# Replacing side chains in a minibinder against a DUF465 protein

The target is a DUF465 domain-containing protein from Pseudomonadota.

Target sequence: MTQSEQEVVEALLEESRLFRELHEQHRVLKAQIREAELGTLPMDDLTLHRLKKEKLRIKDRMAEMVRAYRRSSTA

Starting binder: SEYKAFKADIRAAAKAVGGTVESISPEFDDIKAIIKIAEKNAEEAIKLVKKIAKKYKLFVDPSRRKGGRLTFDFDGNEELLAEAQ

Folding the sequences together gives this model.
Amino acid sequence: MTQSEQEVVEALLEESRLFRELHEQHRVLKAQIREAELGTLPMDDLTLHRLKKEKLRIKDRMAEMVRAYRRSSTA
Amino acid sequence: SEYKAFKADIRAAAKAVGGTVESISPEFDDIKAIIKIAEKNAEEAIKLVKKIAKKYKLFVDPSRRKGGRLTFDFDGNEELLAEAQ
């Protein structure tokens, strides 16, 4: 069995300052996007689109770090 | 389970618009679905997937990717997201 993503994420949160920063940015962006979509945070459509793209970029970067961690921990 | 029903609804929506589900899986705190589909059908696919997200009390962020792919990131329904993990 390979390590679950959740186990790797927990390890990276302990070991990597960069991953902690990305993870926090992801959480903040999710909250802002949710508030904009619920109507509790006024935001124009262009800005909302840009935040959604930034969230995806952050997720892609974290996924790369997870893959790299798995390679180093199984080698 | 509710997660299995959600996945079945996504697969049915993709089929209805001539698309193919490449994957539905957890990614971090979210669920990610990837549908391969012709661009002319992408807007209808997005509309159907947004209706499904609303049914399951999820927020959804669609994105167009290379190779005729739509990706959908779902979050917001903690019980369903936990079931997917």

All structures and binding outcomes here are computed predictions, and none has been measured.

## Gly76 to Asp

Problem: How does replacing the binder's Gly76 with Asp affect affinity?

Solution: Predicted affinity falls below that of the starting design, our first baseline. Gly76 sits in a loop and only grazes the target's Arg34. Asp might seem a natural partner for arginine, but the variant cannot be placed reliably, leaving the loss unexplained.

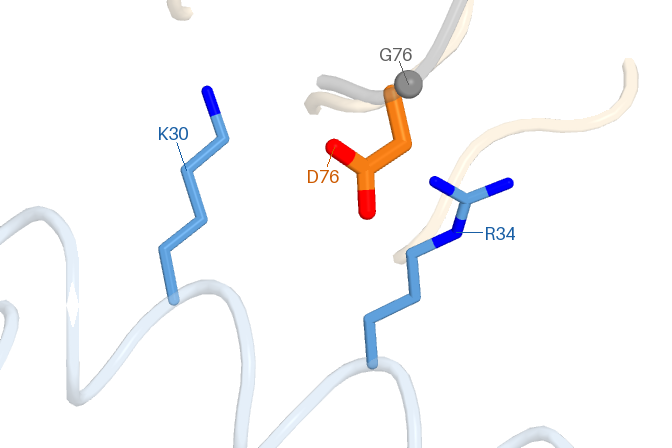
Gly76 to Asp near target Lys30 and Arg34, with the old residue gray, the new orange and the target's blue. Dashes in these pictures mark polar contacts in a single prediction; a bond that most other predictions lack is treated as absent in the text.

## Phe59 to Arg and Asp73 to Tyr

Problem: Which binds more tightly, the baseline or a variant with Phe59 to Arg and Asp73 to Tyr?

Solution: The baseline, by a wide predicted margin. On neighboring binder strands, Phe59 rests against target Arg34 and Leu38, while Asp73 touches target Leu56 and forms a salt bridge with Lys59. The new arrangement is uncertain, but Arg59 may repel Arg34, and Tyr73 lacks the charge for that bridge.

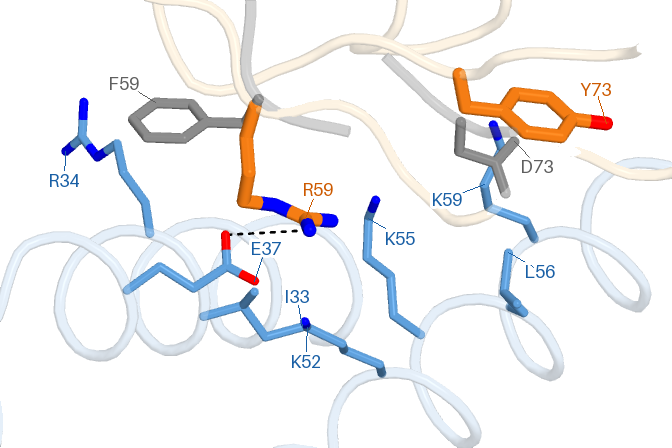
Phe59 to Arg and Asp73 to Tyr, with target Arg34, Leu56 and Lys59.

## Phe28 to Tyr and Arg65 to Pro

Problem: Do Phe28 to Tyr and Arg65 to Pro improve, impair or maintain binding?

Solution: They are predicted to impair it severely. The binder's loop residue Phe28 nestles among target Glu5, Val9, Lys59, Met62, Ala63 and Val66, a largely nonpolar patch that may resist a hydroxyl. Proline also removes Arg65's salt bridge to target Asp60 and may distort its strand. No dependable complex emerges, and either replacement could be responsible.

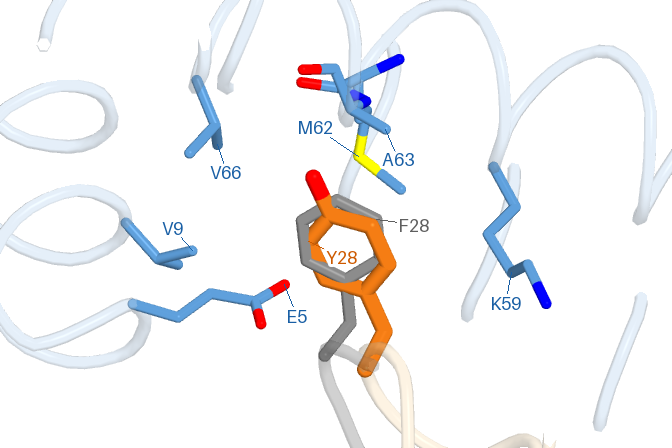
Phe28 to Tyr among target Val9, Met62, Ala63 and Val66.

## Phe28 to Ser and Asp73 to Gln

Problem: What do Phe28 to Ser and Asp73 to Gln do to affinity?

Solution: Computed affinity drops sharply, and the binder's placement becomes unclear. Small, polar serine probably leaves the target's nonpolar patch uncovered, while neutral glutamine cannot keep the salt bridge to target Lys59.

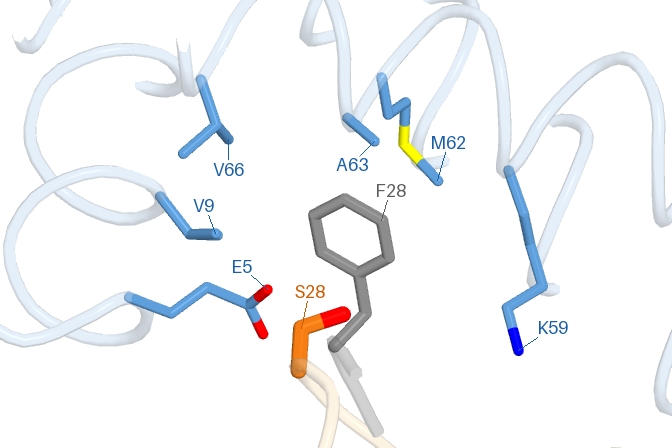
Phe28 to Ser, overlaid on the baseline pose, with target Val9, Met62 and Val66.

## Glu27 to Lys and Asp73 to Tyr

Problem: With Glu27 to Lys and Asp73 to Tyr, does the variant or the baseline bind more tightly?

Solution: The baseline is predicted to, by far. Both original strand residues pair with target Lys59. Removing these acids and adding a positive charge plausibly disfavors that lysine, though there is no trustworthy structure to check.

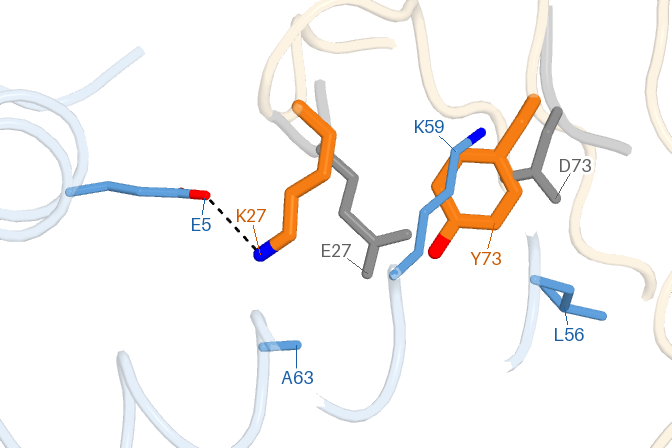
Glu27 to Lys and Asp73 to Tyr, with target Glu5, Leu56 and Lys59.

## Asp61 to Ala and Asp73 to Glu

Problem: Is binding helped, harmed or preserved by Asp61 to Ala with Asp73 to Glu?

Solution: Predicted binding is harmed, with no settled pose. Alanine removes a strand charge awkwardly close to target Glu37, but also sacrifices salt bridges to target Lys52 and Lys55. Glu73 stays acidic, though its extra length may fit poorly.

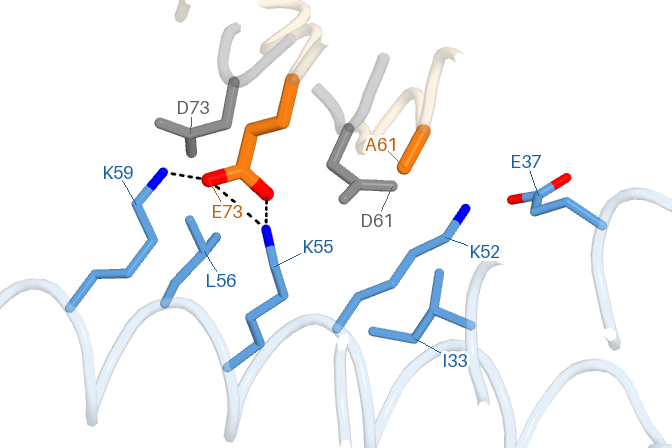
Asp61 to Ala and Asp73 to Glu, with target Glu37, Lys52, Lys55 and Lys59.

## Asp73 to Thr and Asp75 to Gly

Problem: How does affinity respond to Asp73 to Thr and Asp75 to Gly?

Solution: Modelled affinity decreases greatly. Asp75 shares a strand with Asp73, leaning on target Lys30 and pairing with it and Lys55. Glycine offers no side chain there, and threonine no charge for target Lys59. Either could matter, as the new contacts are unresolved.

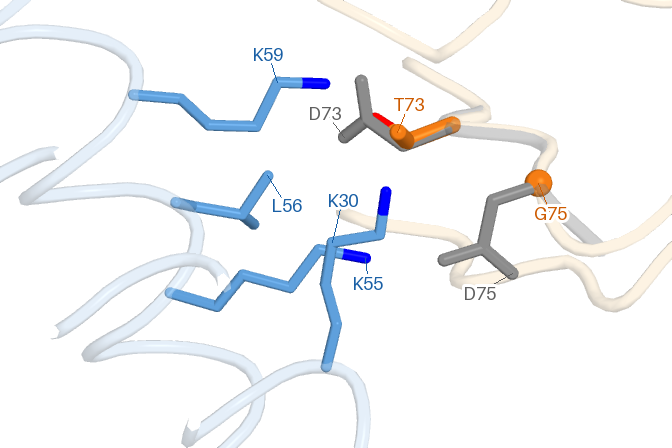
Asp73 to Thr and Asp75 to Gly, overlaid on the baseline pose, with target Lys30, Lys55 and Lys59.

## Glu27 to Tyr and Arg65 to Lys

Problem: Which holds the target better, the baseline or the variant with Glu27 to Tyr and Arg65 to Lys?

Solution: The baseline is expected to. Tyrosine gives up the salt bridge to target Lys59, and lysine may reach target Asp60 less well than arginine. The variant has no reliable placement, so the cause stays open.

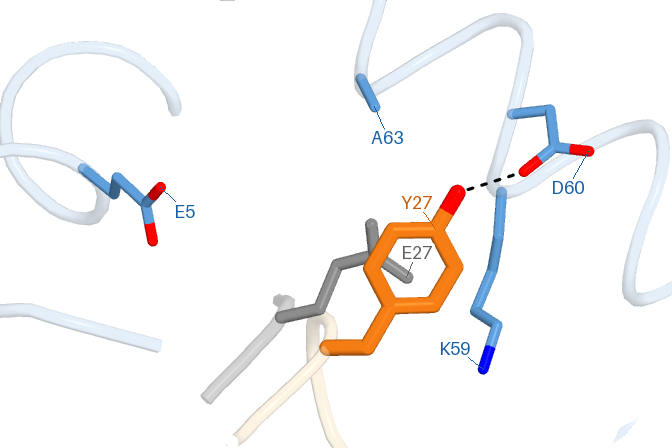
Glu27 to Tyr, with target Glu5, Lys59, Asp60 and Ala63.

## Phe59 to Trp and Asp73 to Trp

Problem: Do Phe59 to Trp and Asp73 to Trp strengthen, weaken or preserve binding?

Solution: They weaken predicted binding and leave the geometry in doubt. The larger ring may fit less well where Phe59 meets target Arg34 and Leu38, and Trp73 forfeits the charge pairing with target Lys59.

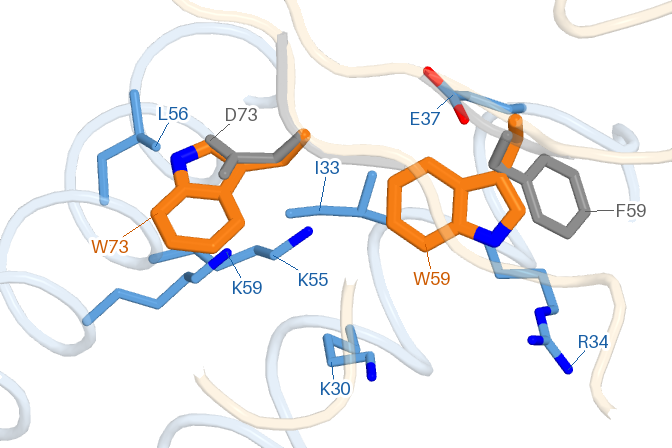
Phe59 to Trp and Asp73 to Trp, overlaid on the baseline pose, with target Arg34, Leu56 and Lys59.

## Phe28 to Tyr and Arg65 to His

Problem: What happens to affinity with Phe28 to Tyr and Arg65 to His?

Solution: Predicted affinity falls steeply, without a convincing complex. Mostly neutral histidine is probably a poor partner for target Asp60. Tyr28 now appears in two large losses, casting suspicion on its hydroxyl, but both variants also lose Arg65.

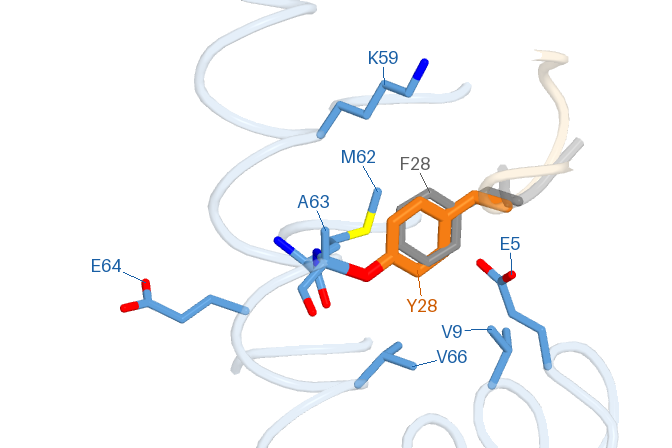
Phe28 to Tyr, with target Glu5, Val9, Met62 and Val66.

## Asp30 to Glu and Phe59 to Tyr

Problem: Given Asp30 to Glu and Phe59 to Tyr, which binds more tightly, variant or baseline?

Solution: The variant is predicted to, and it becomes the baseline. On its strand, binder Glu30 keeps the salt bridges to target Lys30, Lys55 and Lys59, but now lies against Lys30 instead of Lys59. Tyr59 still covers target Arg34 and Leu38, while binder Asp75 trades its bridge with target Lys55 for one with Arg34. The longer acid may suit the lysine cluster better, but neither replacement is tested alone.

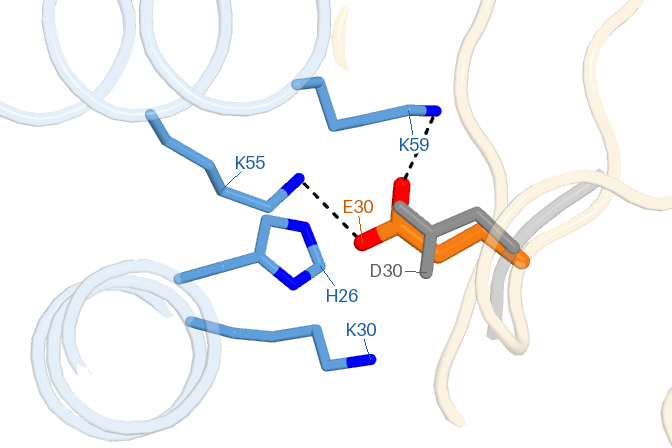
Asp30 to Glu, with target His26, Lys30, Lys55 and Lys59.

## Pro62 to Asp

Problem: Does Pro62 to Asp improve, impair or maintain binding?

Solution: It roughly maintains predicted binding, so the baseline stays. Pro62, in a strand, has no lasting target contact, whereas Asp62 meets target Leu56. Among other shifts, binder Val60 gains a backbone hydrogen bond to target Lys52, and Tyr59 moves from target Leu38 to Glu37. Gains and losses may cancel.

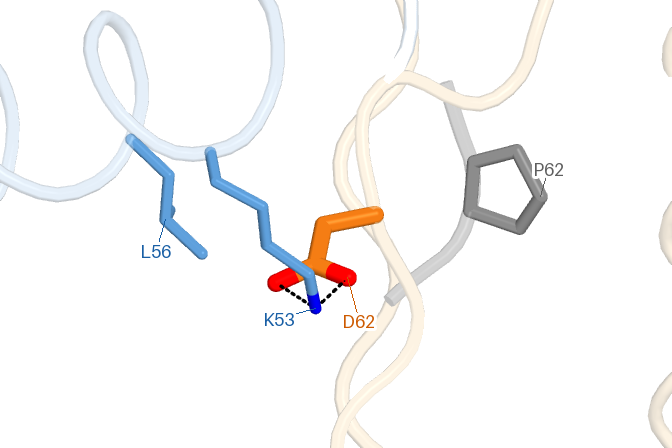
Pro62 to Asp beside target Lys53 and Leu56.

## Phe28 to Val

Problem: What is the effect of Phe28 to Val on affinity?

Solution: Computed affinity decreases greatly, and no credible pose remains. This step isolates position 28. Valine is nonpolar too, so hydrophobicity alone seems insufficient: spanning target Val9, Met62, Ala63 and Val66 probably takes phenylalanine's size and flat shape.

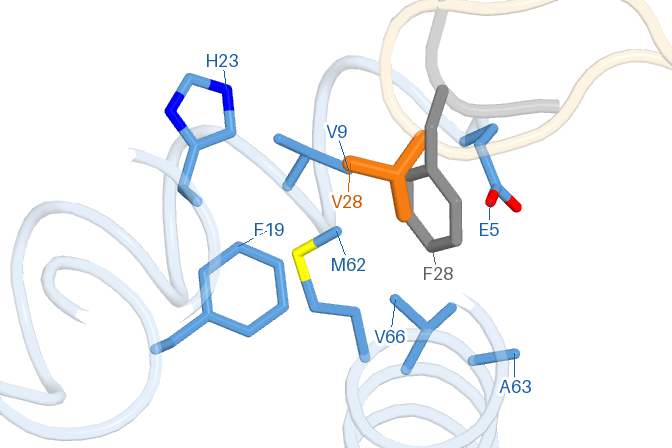
Phe28 to Val, with target Val9, Phe19, Met62 and Val66.

## Phe28 to Tyr and Glu30 to Phe

Problem: Which is the tighter binder, the baseline or the variant with Phe28 to Tyr and Glu30 to Phe?

Solution: Predictions strongly favor the baseline. Phe30 cannot form salt bridges with target Lys30, Lys55 and Lys59, and Tyr28 again brings a hydroxyl to the nonpolar patch. Both may contribute, although the variant's contacts are uncertain.

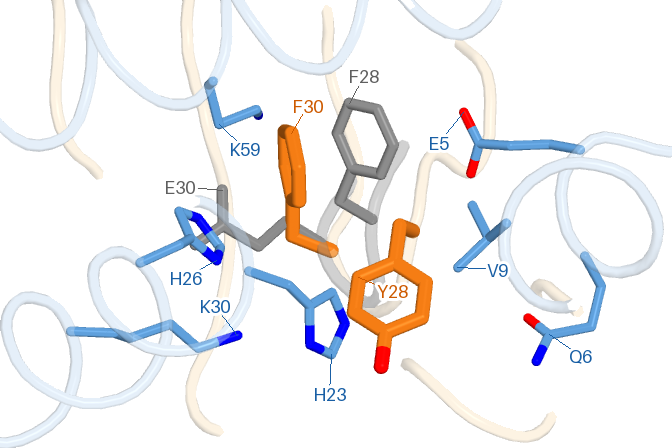
Phe28 to Tyr and Glu30 to Phe, overlaid on the baseline pose, with target Val9, His26, Lys30 and Lys59.

## Pro26 to Lys and Glu27 to Trp

Problem: Do Pro26 to Lys and Glu27 to Trp raise, lower or preserve affinity?

Solution: Predicted affinity is about the same, and neither is kept. Pro26 only brushes target Glu5, while Lys26 makes a backbone-to-backbone hydrogen bond with target Met1. Trp27 loses the salt bridge but spreads over target Met1, Glu5, Lys59, Ala63 and Val66. Binder Phe28 lets go of Glu5 and Val66, so the new ring may partly just take over its neighbor's contacts.

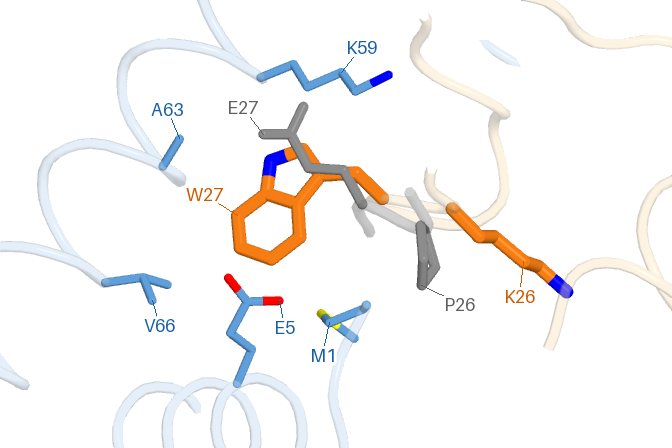
Pro26 to Lys and Glu27 to Trp, with target Met1, Glu5, Lys59 and Val66.

## Val49 to Ile

Problem: How does Val49 to Ile affect affinity?

Solution: No discernible effect is predicted, and the baseline stands. This position lies in a binder helix, where neither side chain keeps contact with the target.

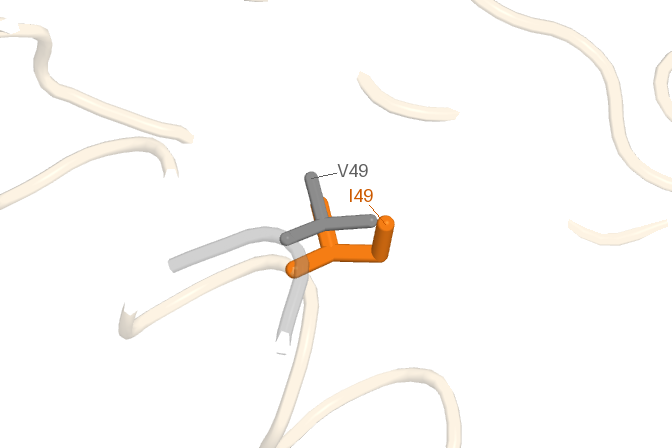
Val49 to Ile, with no target residue near enough to draw.

## Asp75 to Trp

Problem: Which binds more tightly, the Asp75 to Trp variant or the baseline?

Solution: The variant, by a large predicted margin, and it becomes the baseline. Asp75 touches target Lys30 and pairs with Arg34. Trp75 gives up that bridge and lies across target Lys30, Ile33, Arg34 and Lys55. Lysine and arginine have long carbon stems, which together with isoleucine probably make a good bed for a broad ring. Among nearby shifts, binder Glu30 gains a hydrogen bond to target His26.

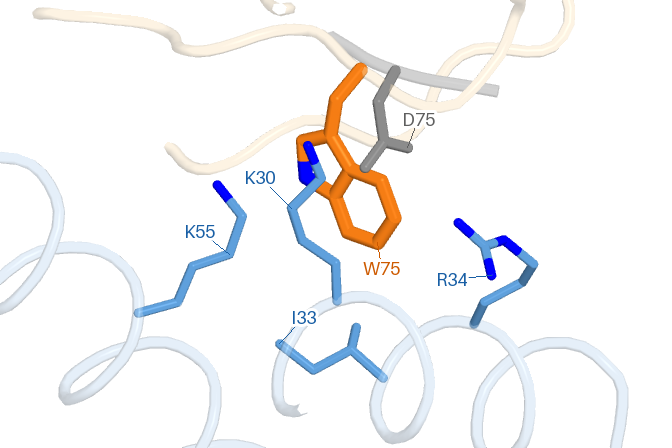
Asp75 to Trp, with target Lys30, Ile33, Arg34 and Lys55.

## What the target wants from a binder

The best design carries Asp30 to Glu, Phe59 to Tyr and Asp75 to Trp. It is predicted to bind far better than the start, with a confidently modelled interface.

Final binder: SEYKAFKADIRAAAKAVGGTVESISPEFDEIKAIIKIAEKNAEEAIKLVKKIAKKYKLYVDPSRRKGGRLTFDFWGNEELLAEAQ

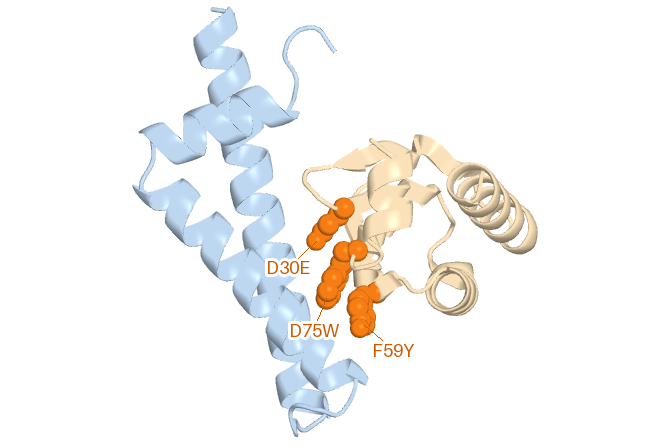
The final complex, target pale blue and binder pale orange, with the replaced side chains Glu30, Tyr59 and Trp75 as orange spheres.

The predictions favor aromatic side chains laid against the target's helices: Phe28 on the patch around target Val9, Met62 and Val66, Trp75 over target Ile33 and the surrounding carbon stems, and Tyr59 against target Arg34 and Glu37.

They also favor acids facing the target's lysines. Binder Glu30 pairs with Lys30, Lys55 and Lys59, supported by binder Glu27, Asp29, Asp61 and Asp73, while binder Arg65 answers target Asp60. A salt bridge appears expendable where broad packing replaces it, as at position 75.

The predictions argue against shrinking Phe28. Less directly, since these replacements come only in pairs, they disfavor Tyr28, removing the acids at 30 and 61, and replacing Arg65 or Asp73. Extra contacts at binder positions 26, 27 and 62 bring no clear predicted gain, perhaps because others are lost in exchange.